A site built from helices poses a problem of two chemistries. Its nonpolar side chains can be sheltered from water by a partner, but the charged and polar groups among them are costly to bury without compensation. The target here, a DUF4164 domain-containing protein from Leptolyngbya sp., presents such a mixture, with leucines, valines and aromatic rings interspersed with glutamates and a few basic residues.

Target sequence: MPNLVMAEQEELATNPSEGGQDKMTQPTDEWAQLEARITANEVELSTLRSDMTQRFTELETRVSSNESSIDLAGLRNMSTARSLAAHQDNVKEVMGELADRVVALVLDLLGRIEAIERRLNRGEE

The binder is a helical miniprotein of 85 residues.

Starting sequence: MDEKMKKKLDRFLDELIDVALEGFEAVKKIFEKNGVSAEVIEEVEKAAEAIKEVASPAQLAEALFYLRGFLLIYKSVPRVRRLLS

Predicted starting complex, target first:
């Protein structure tokens, strides 16, 4: 499974399209491309927020429905116990996915900013 | 980097923090209703407080790595199969 590292390097090599513009303001073009990437990531973050809210709301509703239909003696009912345990596992999975997606967004932007700054330092002096 | 770009990055960081805090609050509510122990809920609250203190992308990455570590440990804790016992 080492393809992710090679794909990342290839993507960096193929992403420095200088916008197709041949003006001499290439650092401005690179900052504009970074700004577009930040805007795209803001849209993705908004989508993540909506997805997260919907999934947690659905899970909260299922847990609340189980509580509302519980006879206290029925808490030992194996079907109800399995349903509650499954909801806990689903919450852990959703939270883990949220953490992974947020970390990926942060690391992607930090890496792109660092790469642009290294190129600007080499190219301008 | 110019000031416009720094301002845009700061706004993105603020929004990311808000999304993470909303997620922690939702997790806390579901865990409370599902009978998760107070010790686990306090760890979720500690992670949320750490994210509120974030002032830089590096601090955010560190706080999120702590969250991932907490979730891995929580997966290994015995299930709450006893339900409200």
């Amino acid at each position: 499974m080492p393809n992710l590292v090679m794909a990342e390097q290839e993507e960096l090599a193929t992403n420095p399209s200088e916008g197709g513009q041949d003006k001499m303001t290439q650092p401005t073009d690179e900052w504009a491309q970074l700004e577009a990437r930040i805007t795209a990531n803001e849209v993705e973050l908004s989508t993540l927020r909506s997805d997260m809210t919907q999934r947690f709301t659905e899970l909260e509703t299922r847990v609340s429905s189980n509580e509302s239909s519980i006879d206290l003696a029925g808490l030992r009912n194996m079907s109800t116990a399995r349903s509650l345990a499954a909801h806990q596992d689903n919450v852990k999975e959703v939270m883990g996915e949220l953490a992974d997606r947020v970390v990926a967004l942060v690391l992607d932007l930090l890496g792109r900013i660092e790469a642009i700054e290294r190129r600007l330092n080499r190219g301008e002096e | 980097m110019d000031e416009k770009m720094k301002k845009k990055l700061d706004r993105f960081l603020d929004e990311l923090i808000d999304v993470a805090l909303e997620g922690f609050e939702a997790v806390k509510k579901i865990f409370e209703k599902n009978g998760v122990s107070a010790e686990v809920i306090e760890e979720v609250e500690k992670a949320a407080e750490a994210i509120k203190e974030v002032a830089s992308p590096a601090q955010l990455a560190e706080a999120l790595f702590y969250l991932r570590g907490f979730l891995l440990i929580y997966k290994s804790v015995p299930r709450v199969r006893r339900l409200l016992s």

Every structure here is modelled, and every verdict on binding is predicted from the modelled interface rather than measured. Each variant is made from the best design so far and compared with it. At first that is the starting design, which the model cannot place reliably on the target.

## Variant 1: R79M

R79M replaces a charged side chain in the binder's fourth helix with a flexible, nonpolar one. Arg79 has no assignable target partner. Computed binding goes down. The variant's placement is also uncertain, so no contact explains the loss.

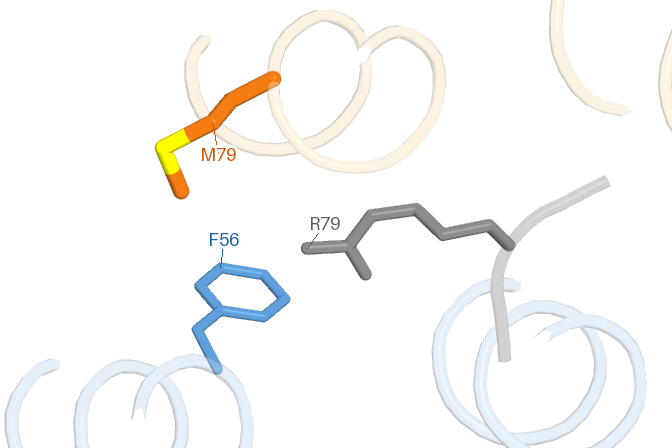
R79M and target Phe56, with the old binder laid onto the new pose; the old side chain is gray, the new one orange and target residues blue. These views use one predicted model apiece and draw its polar contacts as dashes; a bond that most other predictions lack is treated as absent in the text.

## Variant 2: V36G and E62Q

V36G removes a side chain from a binder loop, while E62Q neutralizes a charge in the third helix. Neither original residue has dependable contacts. The pair is predicted to impair binding. No clear pose emerges, and the two effects cannot be separated.

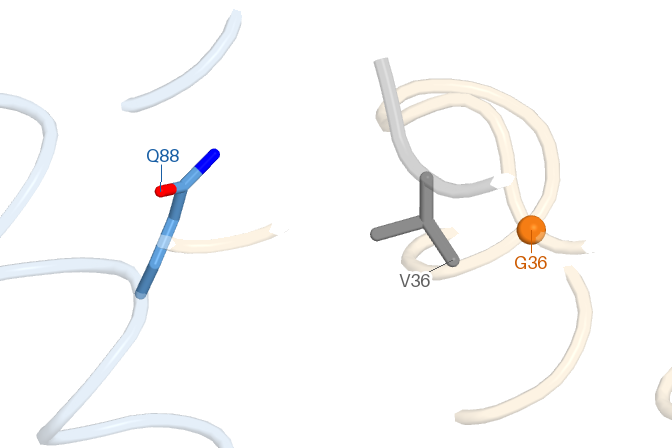
V36G in the binder, shown with target Gln88.

## Variant 3: V27I

Binder Val27, whose partners are still undefined, lies in the first helix, and V27I lengthens it by one carbon. By the model, this variant is less likely to bind. Its docking stays unresolved, leaving the cause open.

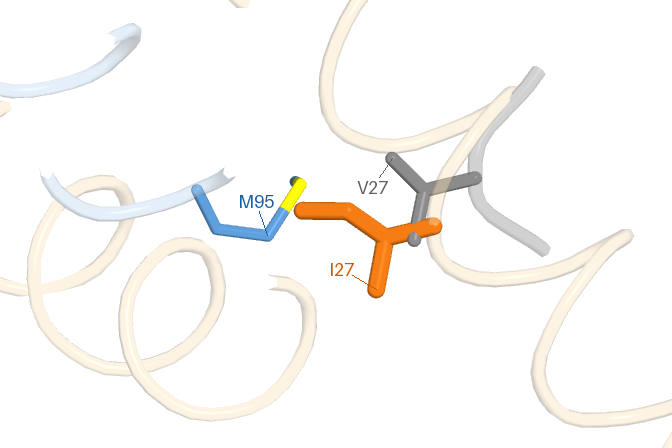
V27I and target Met95, with the old binder superposed on the new pose.

## Variant 4: M5F

Near the start of the binder's first helix, M5F puts a rigid aromatic ring in place of Met5, which has no established contacts. Predicted binding falls. Without a trustworthy pose, the fit of the ring cannot be judged.

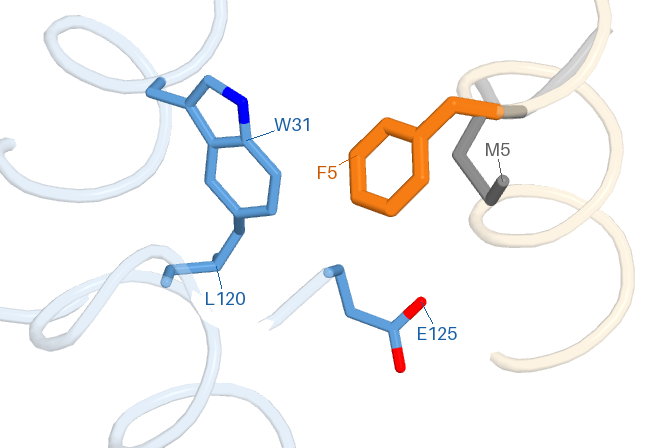
M5F with target Trp31, Leu120 and Glu125, the old binder overlaid on the new pose.

## Variant 5: K33R

K33R keeps a positive charge in the binder's first helix but spreads it over a guanidinium group. What Lys33 touches is unknown at this stage. The mutation is predicted to impair binding, and the still uncertain complex offers no explanation.

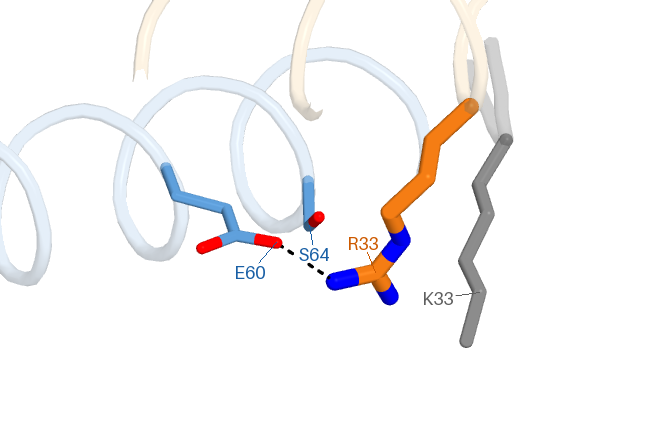
K33R with target Glu60 and Ser64, the old binder laid onto the new pose.

## Variant 6: K75Y

In the binder's fourth helix, K75Y exchanges Lys75, which has no reliable partner, for an uncharged aromatic residue. Computed binding drops. The model again settles on no arrangement from which to infer a reason.

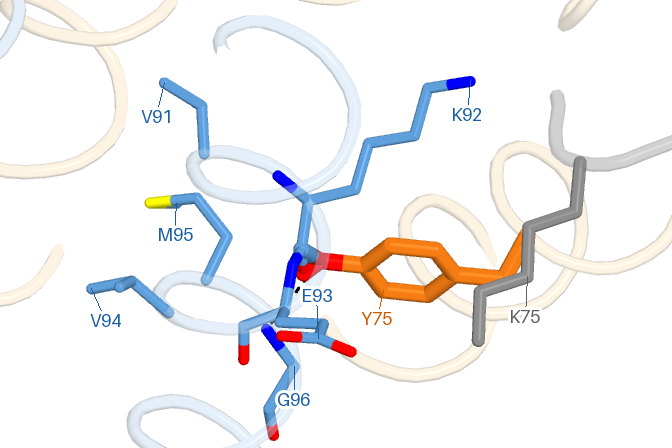
K75Y with the target stretch from Val91 to Gly96, the old binder superposed on the new pose.

## Variant 7: F12Q

F12Q trades a ring in the binder's first helix for a polar amide. The contacts of Phe12 are undefined in the starting design. The model rates the variant less likely to bind and gives it no dependable pose. The starting design remains the best design so far.

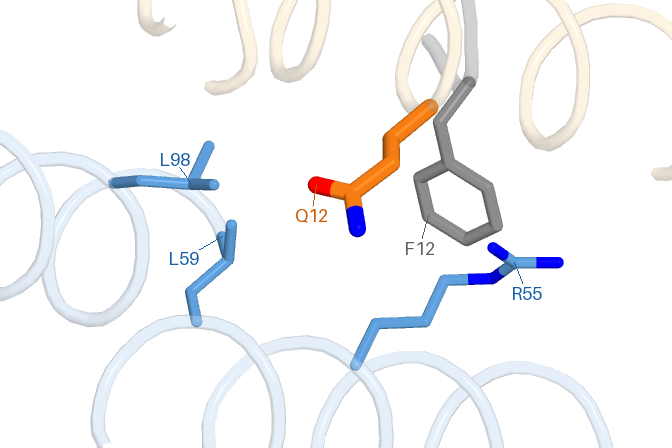
F12Q with target Arg55, Leu59 and Leu98, the old binder overlaid on the new pose.

## Variant 8: N34L and P57L

N34L and P57L introduce leucines into the binder's first and third helices, where neither Asn34 nor Pro57 has assignable contacts. Computed binding goes up sharply, and both mutations are carried forward.

The binder now takes a defined position. Its Leu34 nestles against target Val63, Leu84, His87 and Gln88, while its Leu57 meets target Val106 and Leu110. Nonpolar contacts at separate patches plausibly fix the binder's orientation, and leucine generally suits a helix better than asparagine or proline. Since the mutations arrive together, neither can take sole credit.

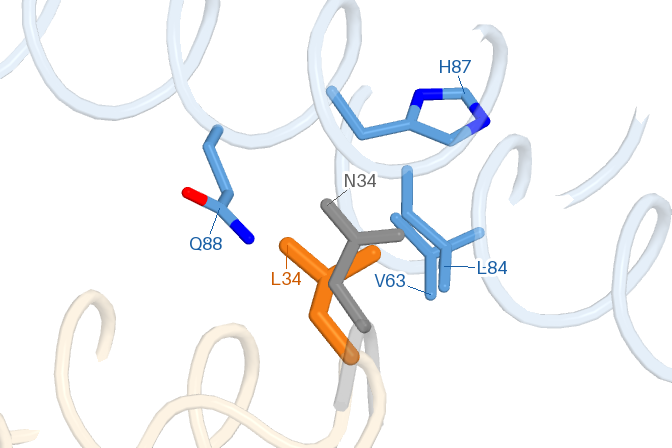
N34L among target Val63, Leu84, His87 and Gln88.

## Variant 9: F12Q

F12Q is now made in the design carrying both leucines. Here binder Phe12 lies among target Ile38, Asn41, Glu42, Leu45, Leu105 and Leu109. The mutation is predicted to impair binding severely, and the defined pose is lost.

The ring bridges two helical stretches of the target, and a polar amide probably cannot replace that broad nonpolar surface. Glutamine is thus disfavored here in both backgrounds.

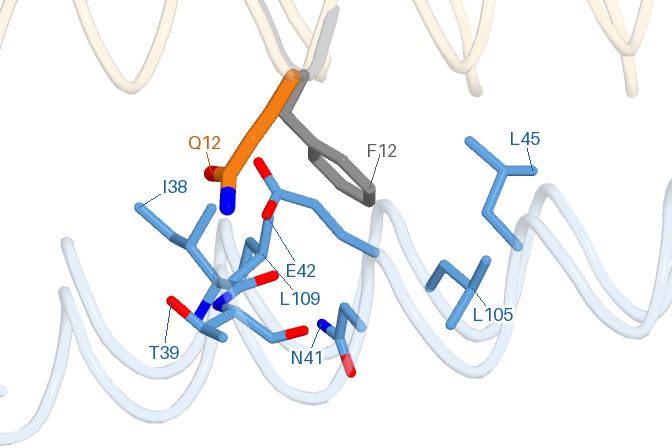
F12Q with target residues including Ile38, Leu45, Leu105 and Leu109, the variant laid onto the earlier design's pose.

## Variant 10: L34F and R79H

L34F enlarges the binder leucine that touches target Val63, Leu84, His87 and Gln88, and R79H alters a fourth-helix arginine with no persistent target contact. This variant is far less likely to bind, by the model, and cannot be placed reliably.

Phenylalanine may be too bulky or rigid for the space that leucine fills. An effect of His79 on the binder's own fold cannot be excluded, however.

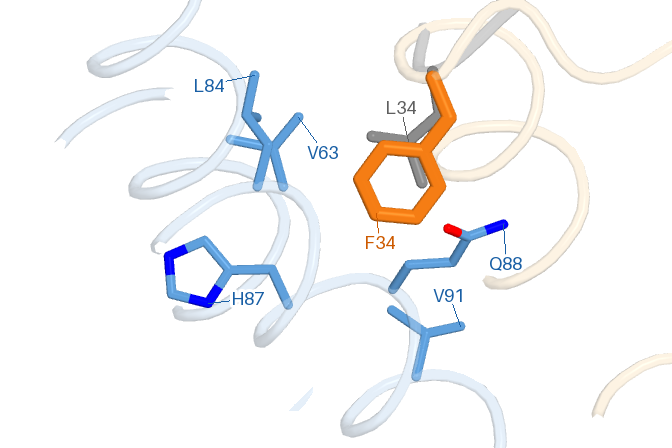
L34F with target Val63, Leu84, His87, Gln88 and Val91.

## Variant 11: E15Q

Glu15, in the binder's first helix, sits close to target Glu42, so two negative charges face each other. E15Q substitutes a neutral amide of nearly the same shape. The mutation is predicted to improve binding greatly and joins the best design so far.

Gln15 only grazes target Glu42 and Leu45. Elsewhere, binder Ala61 gains contact with target Val106, and binder Leu67 loses contact with target Met95. Because the new side chain touches so little, relief of charge repulsion is the likeliest source of the gain.

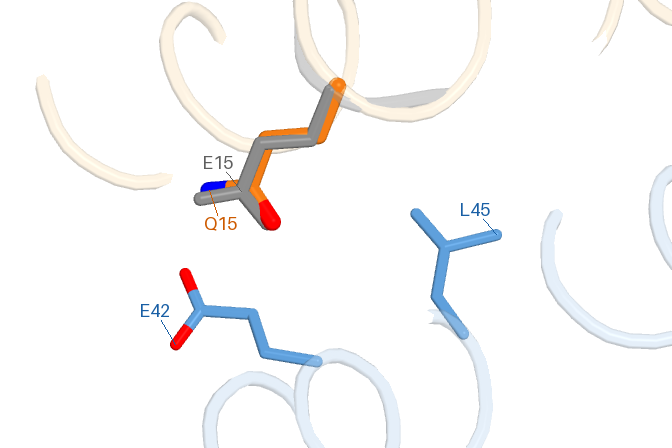
E15Q beside target Glu42 and Leu45.

## Variant 12: L57N

Binder Leu57 rests against target Val106 and Leu110, and L57N gives this third-helix position a polar side chain of roughly similar size. Computed binding falls steeply, and the pose becomes uncertain.

Those target side chains offer an amide no hydrogen bonds in exchange for the water it would shed. The result suggests that leucine's nonpolar surface matters here, and that merely being rid of proline is insufficient.

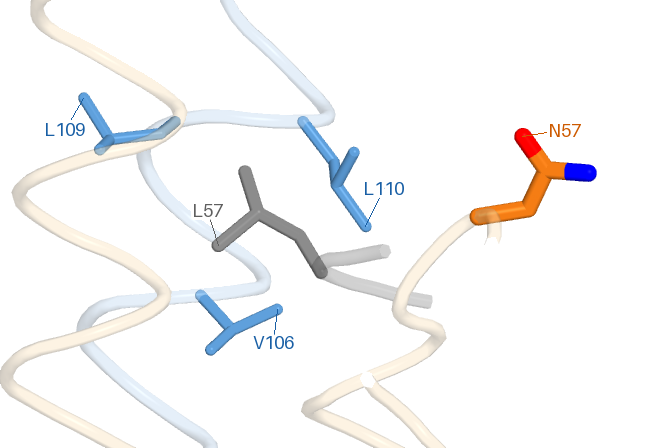
L57N with target Val106, Leu109 and Leu110, the variant superposed on the earlier design's pose.

## Variant 13: A58K

A58K places a long, positively charged side chain in the binder's third helix, where Ala58 just brushes target Leu110. By the model, the variant is more likely to bind, and the mutation is kept.

Lys58 makes only glancing contact with target Val106 and Leu110, while binder Val19 gains packing against target Leu98. Lysine's hydrocarbon stem may cover the edge of the nonpolar patch, or the binder may settle a little differently. The contacts do not establish a cause.

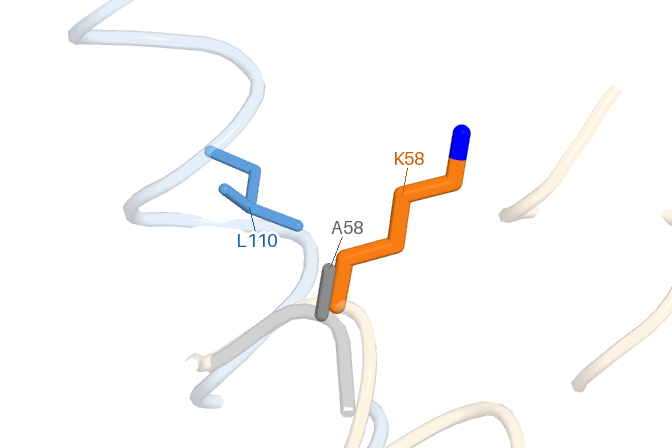
A58K near target Leu110.

## Variant 14: V27R and L72K

V27R and L72K each replace a nonpolar binder residue with a positive one. Val27 packs against target Phe56, Val91 and Met95, while the loop residue Leu72 lightly touches target Lys92, Met95 and Gly96. Together they bring a large drop in computed binding.

Arg27 retains Val91 and Met95 but loses Phe56, and Lys72 finds no lasting partner. Binder Val19 also parts from target Leu98. New contacts fail to compensate: binder Lys4 forms a salt bridge with target Glu35, and binder Lys8 and Ile30 meet target Thr39 and Leu59, respectively. Burying arginine's charge is a plausible penalty, as is bringing lysine near target Lys92, but neither is isolated.

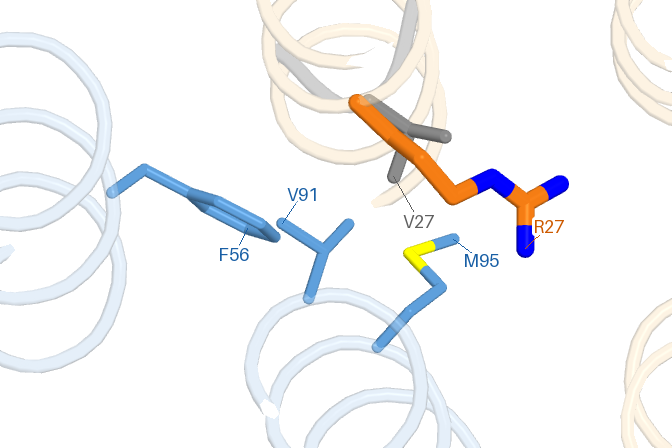
V27R with target Phe56, Val91 and Met95.

## Variant 15: L16D

Leu16, in the binder's first helix, contacts target Leu45, Val102 and Leu105. L16D replaces it with a short, negatively charged side chain. The model finds this variant much less likely to bind and no longer docks it with confidence.

A carboxylate is probably expensive to bury among these hydrocarbon groups, and aspartate may also destabilize the helix.

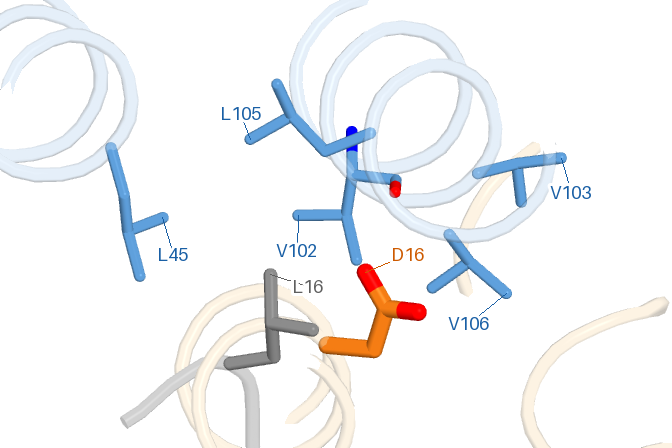
L16D with target Leu45, Val102, Val103, Leu105 and Val106, the variant overlaid on the earlier design's pose.

## Variant 16: K33R

K33R returns in a design where binder Lys33 lies against target Glu60 and Val63. Computed binding is essentially unchanged, and lysine stays.

Arg33 keeps the Glu60 contact, adds a salt bridge to it and forms a hydrogen bond with target Ser64, but gives up Val63. Polar bonds compete with water, so their benefit may only offset the lost packing. Arginine brings no predicted advantage in either background.

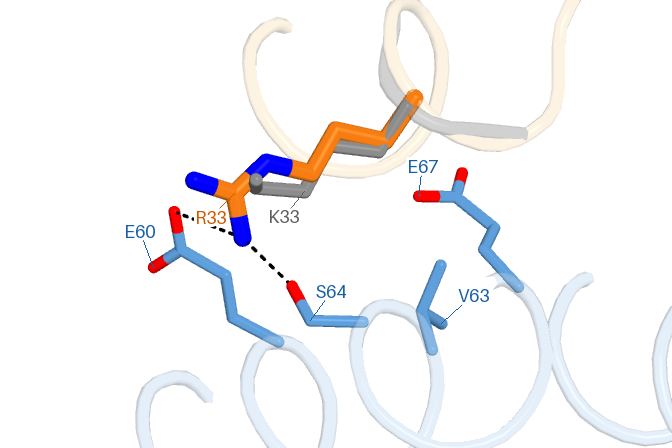
K33R with target Glu60, Val63, Ser64 and Glu67.

## Variant 17: L83M

L83M swaps one nonpolar side chain for another in the binder's fourth helix, where Leu83 has no consistent target contact. The variant is about as likely to bind, by the model, and is not adopted. Met83 likewise has no regular partner, which probably explains the indifference.

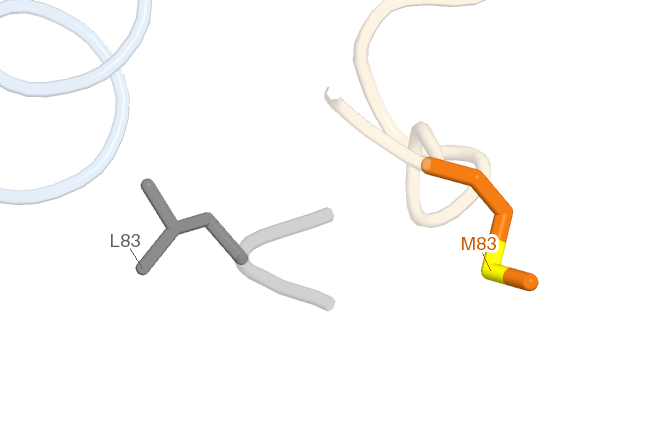
L83M with the old binder laid onto the new pose and no target residue near enough to draw.

## What the target favors

The best design overall carries E15Q, N34L, P57L and A58K. It is predicted to be far more likely to bind than the starting design, and its interface is modelled with confidence.

Final sequence: MDEKMKKKLDRFLDQLIDVALEGFEAVKKIFEKLGVSAEVIEEVEKAAEAIKEVASLKQLAEALFYLRGFLLIYKSVPRVRRLLS

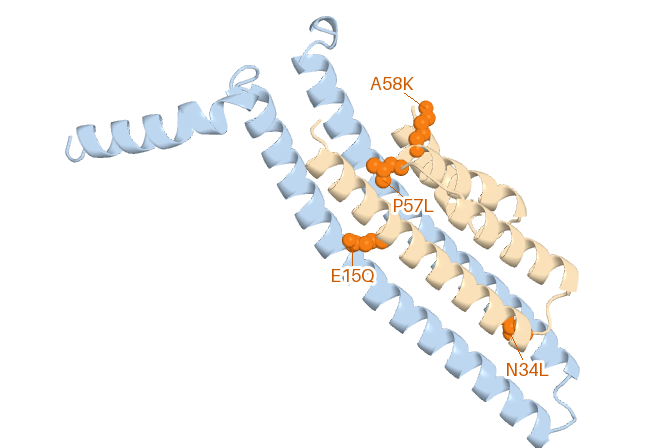
The whole final complex, with the target pale blue, the binder pale orange and side chains that differ from the start as orange spheres.

The predictions favor a long nonpolar stripe on the binder's first helix. It includes an aromatic ring at position 12 and leucine at 16, both against target Leu45 and Leu105. It continues through binder Val27 and Ile30, against target Phe56 and Val91, to leucine at 34, beside target Val63 and Leu84. The third helix adds Leu57, Ala61 and Leu64 along the target surface from Ala99 to Leu110. Single mutations support the need for nonpolar side chains at 12, 16 and 57, whereas the case for them at 27 and 34 rests on paired mutations and contacts.

Along the margins, the predictions favor charges that suit their neighbors. Binder Lys8, Glu22 and Lys29 form modelled salt bridges with target Glu42, Arg49 and Glu60, respectively. Neutral glutamine is preferred to glutamate at position 15, and lysine to alanine at 58, although extra polar bonds at 33 bring no computed gain.

The model argues against an acid at position 15 facing target Glu42, and against polar or charged groups within the nonpolar contacts. More tentatively, it also disfavors added bulk at positions 27 and 34.